The target is a type III secretion system chaperone from Erwiniaceae.

Target sequence: MSTSLSSALIPLFNYLRLTPEVRGDEEAFELVMWSDLSLRLLHYPGNHITFSCLLPFRTADDITTELLWEFLQANLMNEDFPPIVLAASANSNEIVVWSRLPMNAADPQALIALYENIAFYTHALGQRLGIISQRLPDEVGA

Starting binder sequence: MELLKNMLREFIDRVDRGEEVSFDYIQYVMIYVRHFAKEIEAMGEERLARYASSFIELYENLEELDEEKIERFKSLAEEMLKLIEEVEAR

Predicted structure:
Amino acid sequence: MSTSLSSALIPLFNYLRLTPEVRGDEEAFELVMWSDLSLRLLHYPGNHITFSCLLPFRTADDITTELLWEFLQANLMNEDFPPIVLAASANSNEIVVWSRLPMNAADPQALIALYENIAFYTHALGQRLGIISQRLPDEVGA
Amino acid sequence: MELLKNMLREFIDRVDRGEEVSFDYIQYVMIYVRHFAKEIEAMGEERLARYASSFIELYENLEELDEEKIERFKSLAEEMLKLIEEVEAR
């Protein structure tokens, strides 16, 4: 392990205006995004950083053939790097949104761009699946 | 593009209602604007592309979020939404 996860993530923490306590030997971090979804940042596999977010849905009925087709279309190769993968969990009612960046490609711009893409897709999908609260203050008539 | 329009509408509505707007919320609005930046350029309306770039630049230079900055973000969001709807209506 030539570069620590915490050192590699400093530009992302600065972008998010976070000052987490760092020991230097962490193999994982967990961030709560504005959407209230948790983003896991893993030093796994080897010399990579994996971004992972789980989107639970309540029943299998929420996953229609039409929605599955939309997921396949969202996985279509595009100009974004690295690609973001939408996958179904094997063991639970969860959509897994993940991506991976080699440590040697994890410059500040790459980290921030990947975070922004993950944040966008997970928020949009969370709203599409009905699991993200959109406007709580708006609902109370503020 | 519908996702962007909905995000912009929600942002404008929250500001008009006087609801608190956090830095994290503005970041998410900016994330949506940046996500659609290439689609915006492809629409061919130069003013729209400039408003989107201005929104992103305002966010990137943001040190403190205050009422003046929120009103500037809102104004840019309004102009973007107006032009998006105009281009789509032709």
């Amino acid at each position: 392990m030539s570069t620590s996860l915490s050192s590699a993530l400093i530009p992302l923490f600065n972008y998010l205006r976070l000052t987490p306590e760092v020991r230097g030997d962490e193999e994982a971090f967990e961030l709560v995004m504005w959407s209230d979804l948790s983003l896991r940042l893993l030093h796994y596999p080897g010399n990579h950083i994996t971004f992972s977010c789980l989107l639970p849905f309540r029943t299998a009925d929420d996953i229609t053939t039409e929605l599955l087709w939309e997921f396949l279309q969202a996985n279509l190769m595009n100009e974004d790097f690295p690609p973001i993968v939408l996958a179904a969990s094997a063991n639970s009612n969860e959509i897994v949104v993940w991506s991976r960046l080699p440590m040697n490609a994890a410059d500040p711009q790459a980290l921030i761009a990947l975070y922004e893409n993950i944040a966008f897709y997970t928020h949009a999908l969370g709203q599409r699946l009905g699991i993200i609260s959109q406007r709580l203050p708006d609902e109370v008539g503020a | 593009m519908e996702l962007l329009k909905n995000m912009l509408r929600e942002f404008i509505d929250r500001v008009d209602r006087g609801e608190e707007v956090s830095f994290d919320y503005i970041q998410y609005v900016m994330i949506y604007v940046r996500h659609f930046a290439k689609e915006i350029e492809a629409m061919g309306e130069e003013r729209l592309a400039r408003y989107a770039s201005s929104f992103i630049e305002l966010y990137e230079n943001l040190e403190e979020l205050d009422e003046e900055k929120i009103e500037r973000f809102k104004s840019l969001a309004e102009e973007m939404l107006k032009l998006i709807e105009e281009v789509e209506a032709r």

Every structure and binding outcome here is a prediction from a modelled interface, not a measurement.

## Variant 1: Leu62→Ile

Leu62→Ile left the modelled interaction essentially unchanged, and the starting design remained the current lead. This binder loop residue hydrogen-bonded to target Arg17 through its backbone, which isoleucine did equally well.

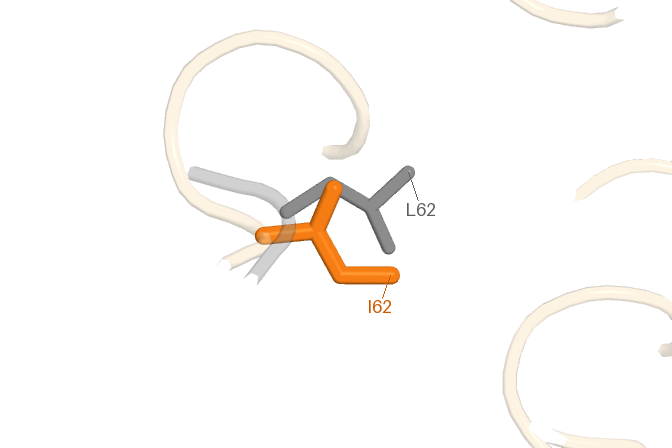
Leu62→Ile, with no target residue near enough to draw; close-ups show old side chains in gray, new ones in orange and target residues in blue. These views use one predicted model apiece and draw its polar contacts as dashes; the text follows the consensus of the predictions, so the two can differ.

## Variant 2: Glu19→Tyr and Tyr32→Arg

With Glu19→Tyr and Tyr32→Arg, the modelled interaction became much weaker, and no reliable complex was predicted. Binder loop residue Glu19 had made no lasting contact, whereas Tyr32, in helix 2, had rested against target Phe120 and His123 and hydrogen-bonded to the histidine. Losing that ring is the likelier cause, though neither mutation was tried alone.

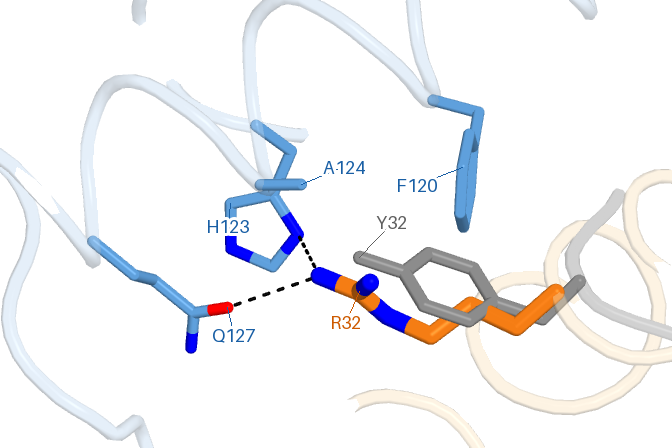
Tyr32→Arg beside target Phe120, His123, Ala124 and Gln127.

## Variant 3: Phe23→Trp and Gln27→Glu

Phe23→Trp with Gln27→Glu was expected to hurt binding. In binder helix 2, tryptophan kept the phenylalanine's contact with target Arg17, while glutamate left target Tyr15 and hydrogen-bonded to Tyr115. The bulkier ring, the added charge or the lost Tyr15 contact could each have been responsible.

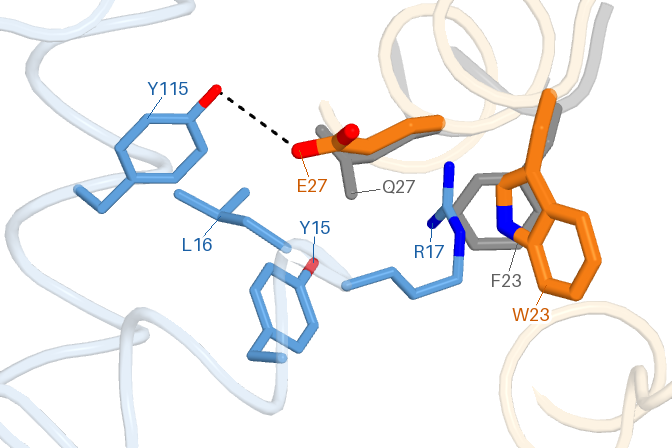
Phe23→Trp and Gln27→Glu with target Tyr15, Leu16, Arg17 and Tyr115.

## Variant 4: Phe23→Asp

Phe23→Asp weakened the modelled interaction. The aspartate formed a salt bridge with target Arg17, and binder Glu10 lost contact with target Arg135. An aromatic face can lie favorably against arginine, and a charge pair, which competes with water, was apparently a poorer substitute.

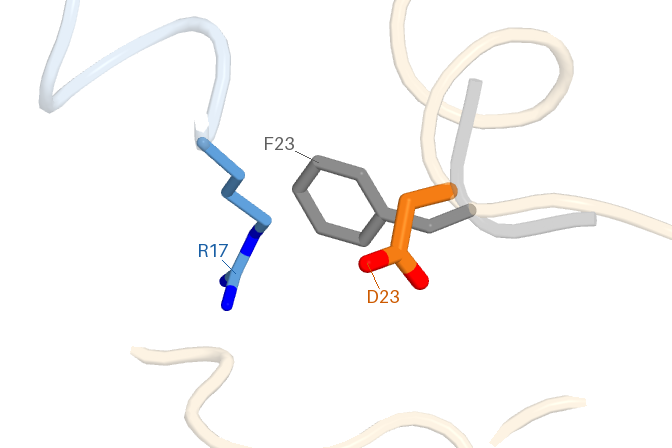
Phe23→Asp next to target Arg17.

## Variant 5: Tyr28→Leu and His35→Arg

Tyr28→Leu and His35→Arg, both in binder helix 2, strengthened the modelled interaction, and this variant became the current lead. Arg35 kept the histidine's contacts with target Phe120 and Tyr121, adding a salt bridge to Asp80 and hydrogen bonds to Asn117 and Tyr121. Its long stem and charged tip plausibly suited this mix of rings and polar groups, although its share of the gain was not isolated.

Leu28 still touched target Trp34 and His123 but no longer reached Ala119. Binder Asp24 and Tyr25 lost contact with Trp34, and binder Glu10 traded its contact with target Arg135 for a hydrogen bond to Gln127.

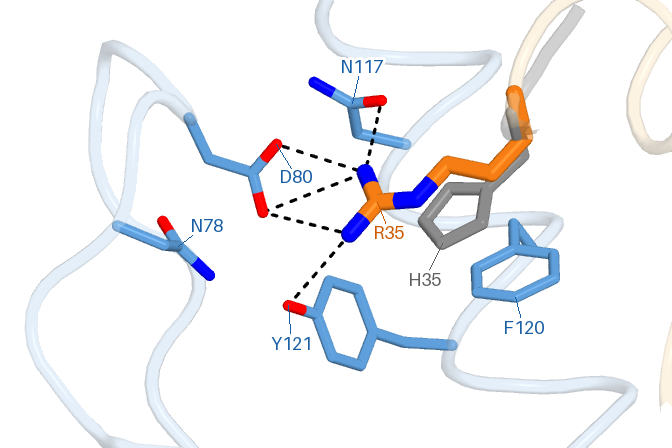
His35→Arg among target Asn78, Asp80, Asn117, Phe120 and Tyr121.

## Variant 6: Gln27→Trp and Ile31→Tyr

The pair Gln27→Trp and Ile31→Tyr was expected to hurt badly, and the binder had no dependable placement. In the current lead, Gln27 lay against target Tyr15, and Ile31 against target Glu116 and Phe120. Large rings on neighboring turns of helix 2 may have crowded this face.

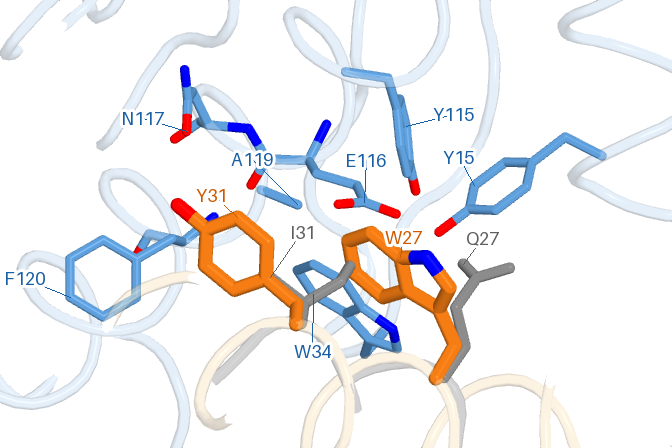
Gln27→Trp and Ile31→Tyr laid onto the earlier design's pose, near target Tyr15, Trp34, Tyr115, Glu116 and Phe120.

## Variant 7: Ile31→Met

Ile31→Met alone made the modelled interaction far weaker. Methionine stayed against target Glu116 and reached Trp34, Tyr115 and Ala119, but lost Phe120. The compact, branched isoleucine seems to have fitted in a way that a longer, flexible chain could not, despite its wider reach.

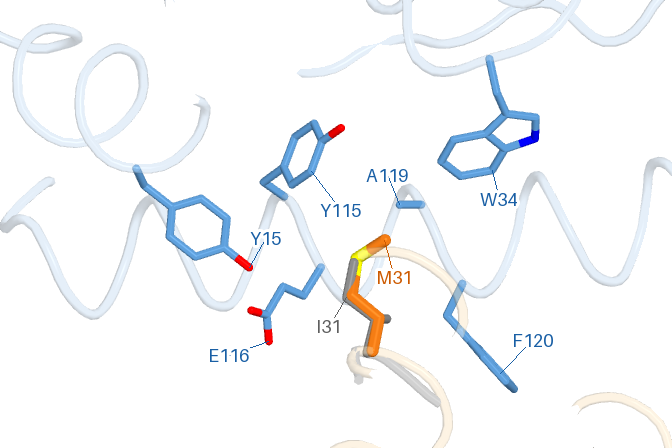
Ile31→Met among target Tyr15, Trp34, Tyr115, Glu116, Ala119 and Phe120.

## Variant 8: Glu10→Lys and Arg34→Asn

Glu10→Lys combined with Arg34→Asn sharply weakened the modelled interaction, leaving the binder's position uncertain. Glu10, in binder helix 1, had hydrogen-bonded to target Gln127, and Arg34, in helix 2, had formed a salt bridge with target Glu116. Reversing the first charge or removing the second could have caused the loss.

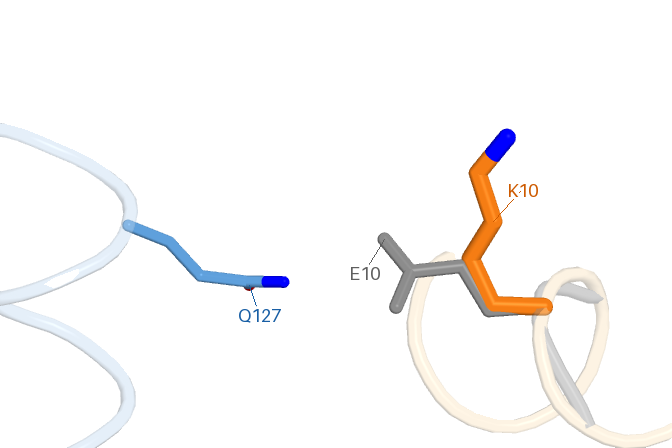
Glu10→Lys laid onto the earlier design's pose, beside target Gln127.

## Variant 9: Leu28→Lys and Tyr59→Leu

Leu28→Lys and Tyr59→Leu were together expected to hurt severely, and no convincing complex emerged. Binder Leu28 had sat against target Trp34 and His123, while Tyr59, in helix 3, had only grazed target Tyr15. A charge between those rings was probably costly, but losing Tyr59 might also have disturbed the binder's fold.

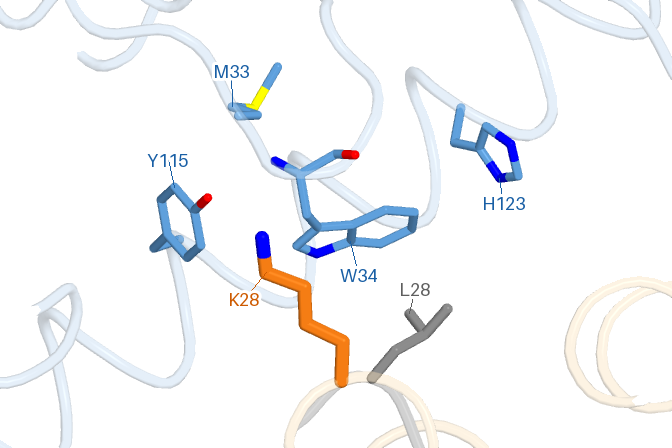
Leu28→Lys near target Met33, Trp34, Tyr115 and His123.

## Variant 10: Ile31→His

After Ile31→His, the modelled interaction was much weaker, with no trustworthy binding arrangement. A flat, polar ring had replaced the hydrocarbon against target Glu116 and Phe120. Taken with the methionine result, this suggested that the site depended on isoleucine's shape as well as its hydrophobicity.

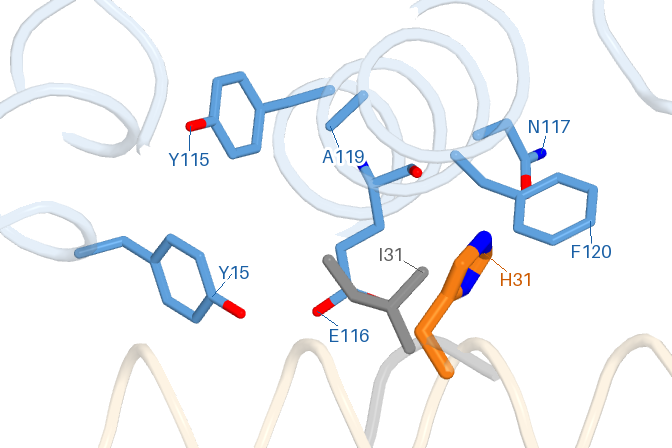
Ile31→His among target Tyr15, Tyr115, Glu116, Asn117, Ala119 and Phe120.

## Variant 11: Asp13→Phe and Met80→Ile

Asp13→Phe with Met80→Ile was expected to help, and the variant became the current lead. Binder Asp13, in helix 1, had made no stable contact, but phenylalanine lay along the target loop of Arg135, Leu136 and Pro137. Covering this loop's nonpolar surface probably outweighed the new proximity of like charges on binder Arg17 and target Arg135. Binder residue 80, in helix 4, had no steady target contact before or after, though an indirect effect was possible.

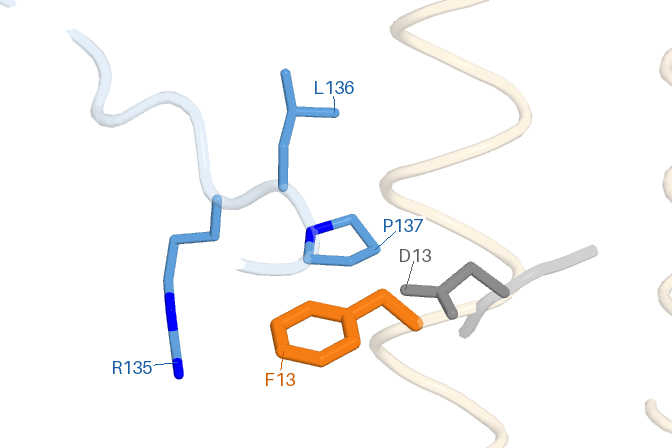
Asp13→Phe beside target Arg135, Leu136 and Pro137.

## Variant 12: Glu10→Arg and Met30→Leu

The modelled interaction grew far weaker with Glu10→Arg and Met30→Leu. Binder Glu10 by now also touched target Gln134 and Leu136. Arginine kept those contacts but hydrogen-bonded to Gln134 instead of Gln127, and binder Phe13 lost Leu136. Binder residue 30 only brushed target Tyr15 and Glu116 in either form, so disruption around position 10 was the more visible explanation.

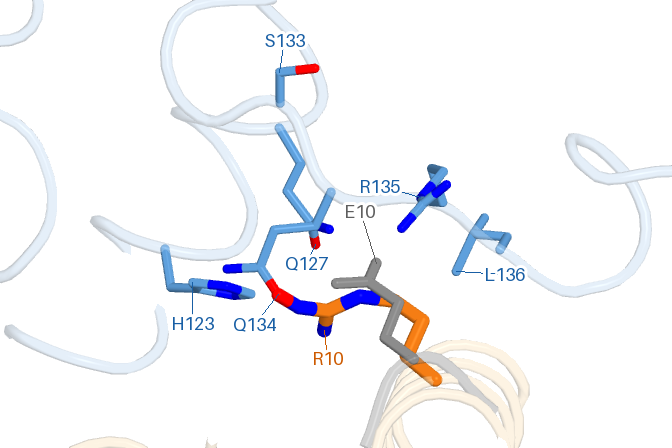
Glu10→Arg near target His123, Gln127, Gln134, Arg135 and Leu136.

## Variant 13: Ser22→Pro

Ser22→Pro gave a stronger modelled interaction and was carried forward in the current lead. The serine, in the binder loop just before helix 2, had no persistent target contact. Proline settled against target Trp34, and binder Arg14, Asp24 and Tyr25 also came into contact with that tryptophan. Proline pairs well with aromatic rings, and its rigidity may have held the neighboring residues in place.

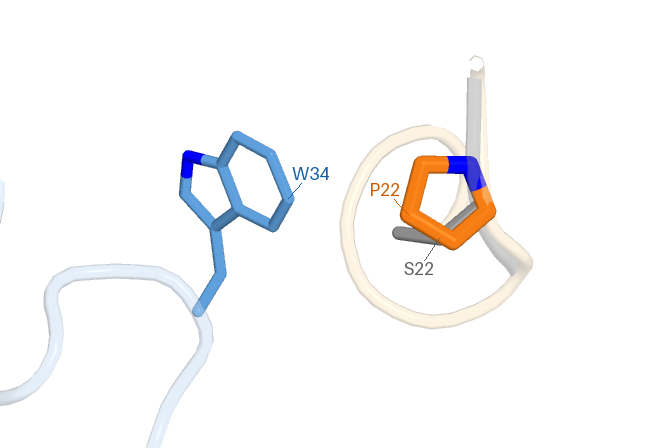
Ser22→Pro next to target Trp34.

## Variant 14: Glu10→Lys and Glu63→Leu

Glu10→Lys with Glu63→Leu was expected to hurt considerably. Binder loop residue 63 kept its backbone hydrogen bond to target Arg17. Lys10 still reached target Gln127 and Gln134 but lost Leu136. Binder Leu3, Phe13 and Arg14 also parted from target Ala124, Arg135 and Trp34, respectively. This suggested a loosening along helix 1, though lost negative charge near target Arg17 could have contributed.

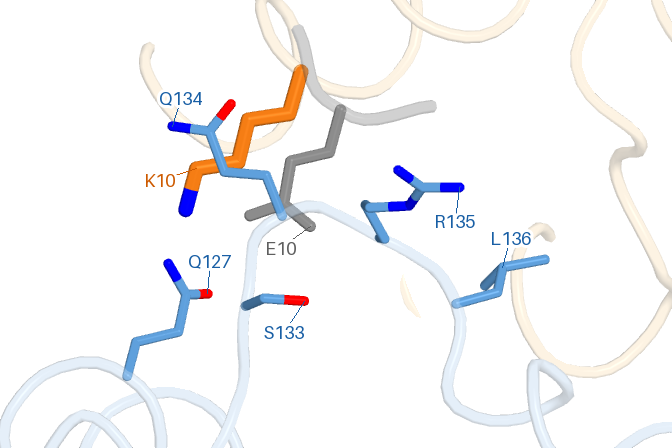
Glu10→Lys near target Gln127, Ser133, Gln134, Arg135 and Leu136.

## Variant 15: Glu63→Pro

Glu63→Pro made no appreciable difference to the modelled interaction and was not kept. Proline only skimmed target Arg17, and the backbone hydrogen bond disappeared. Neither that bond nor the glutamate's charge therefore seemed essential.

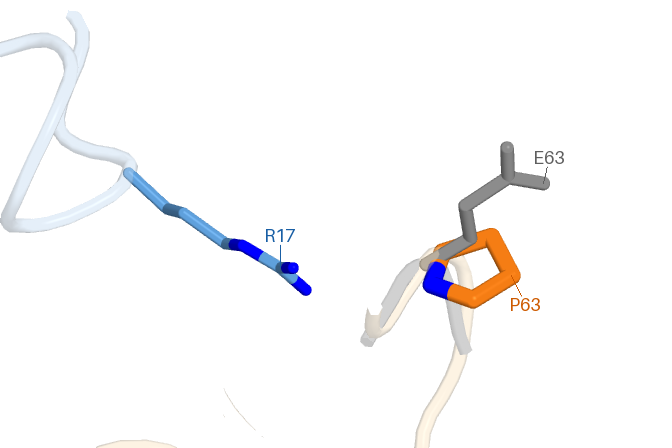
Glu63→Pro beside target Arg17.

## Variant 16: Glu10→Tyr and Lys38→Ser

Glu10→Tyr and Lys38→Ser left the modelled interaction far weaker. Tyr10 lay along target Gln134, Arg135 and Leu136, hydrogen-bonding to the backbone of Gln134 instead of to Gln127. Ser38, in binder helix 2, lost the lysine's salt bridge with target Glu79. Binder Arg34 gained contact with target Glu116, but binder Leu3 and Phe13 lost target Ala124 and Arg135, respectively. Either the missing salt bridge or the disturbance along helix 1 could account for the decline.

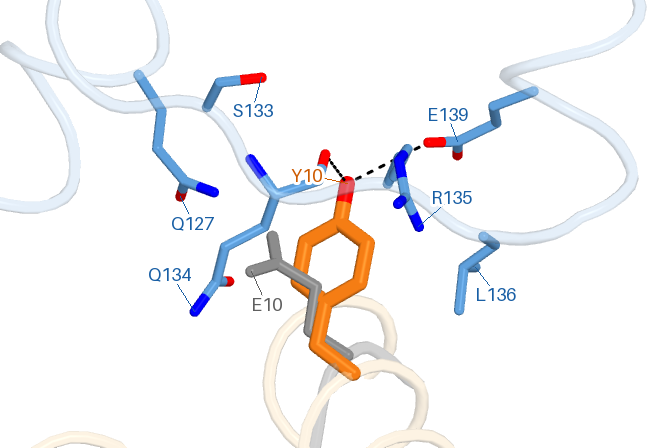
Glu10→Tyr near target Gln127, Gln134, Arg135, Leu136 and Glu139.

## Variant 17: Arg35→Lys and Arg50→Glu

With Arg35→Lys and Arg50→Glu, the modelled interaction held about level, and the current lead stayed in place. Lysine reproduced the salt bridge to target Asp80, the hydrogen bonds to Asn117 and Tyr121, and the contacts with Phe120 and Tyr121. Binder residue 50, in helix 3, made no steady target contact with either charge. Either long, positive side chain appeared to suit position 35.

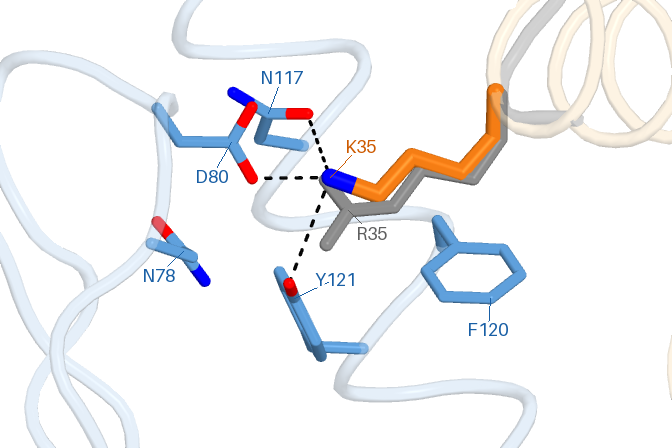
Arg35→Lys among target Asn78, Asp80, Asn117, Phe120 and Tyr121.

## The final design

Variant 13 was the best overall, carrying Asp13→Phe, Ser22→Pro, Tyr28→Leu, His35→Arg and Met80→Ile. Its modelled interaction was far stronger than that of the starting design, and its interface was predicted with confidence.

Final binder sequence: MELLKNMLREFIFRVDRGEEVPFDYIQLVMIYVRRFAKEIEAMGEERLARYASSFIELYENLEELDEEKIERFKSLAEEILKLIEEVEAR

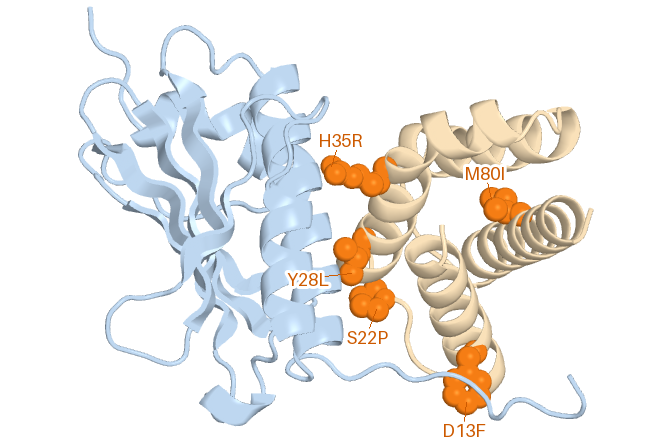
The whole final complex, with the target in pale blue, the binder in pale orange and side chains that differ from the start as orange spheres.

## What this target wants

The predictions favored a closely fitted binder helix 2 across target Glu116, Phe120 and His123. Binder position 31 needed the compact, branched isoleucine, with leucine at 28 and aromatic Tyr32 and Phe36 alongside, although Phe36 was never varied. Position 35 suited arginine or lysine, which reached target Asp80 while lying against Phe120 and Tyr121. The best design also kept positive charges at binder positions 34 and 38, opposite target Glu116 and Glu79.

Around that center, the predictions favored rings against the target's loops: binder Pro22 on Trp34, Phe23 on Arg17, and probably Phe13 on Arg135 through Pro137. Glutamate looked safest at binder position 10, since every variant replacing it fared far worse, though each carried a second mutation. Binder positions 62 and 63 tolerated isoleucine and proline, respectively.

The predictions argued against longer or ring-shaped side chains at binder position 31 and against trading Phe23 for a salt bridge. Less certainly, because the mutations came in pairs, they disfavored positive charge at 28 or 32 and replacing Gln27. New contacts did not reliably strengthen the modelled interaction when they came at the expense of an existing fit.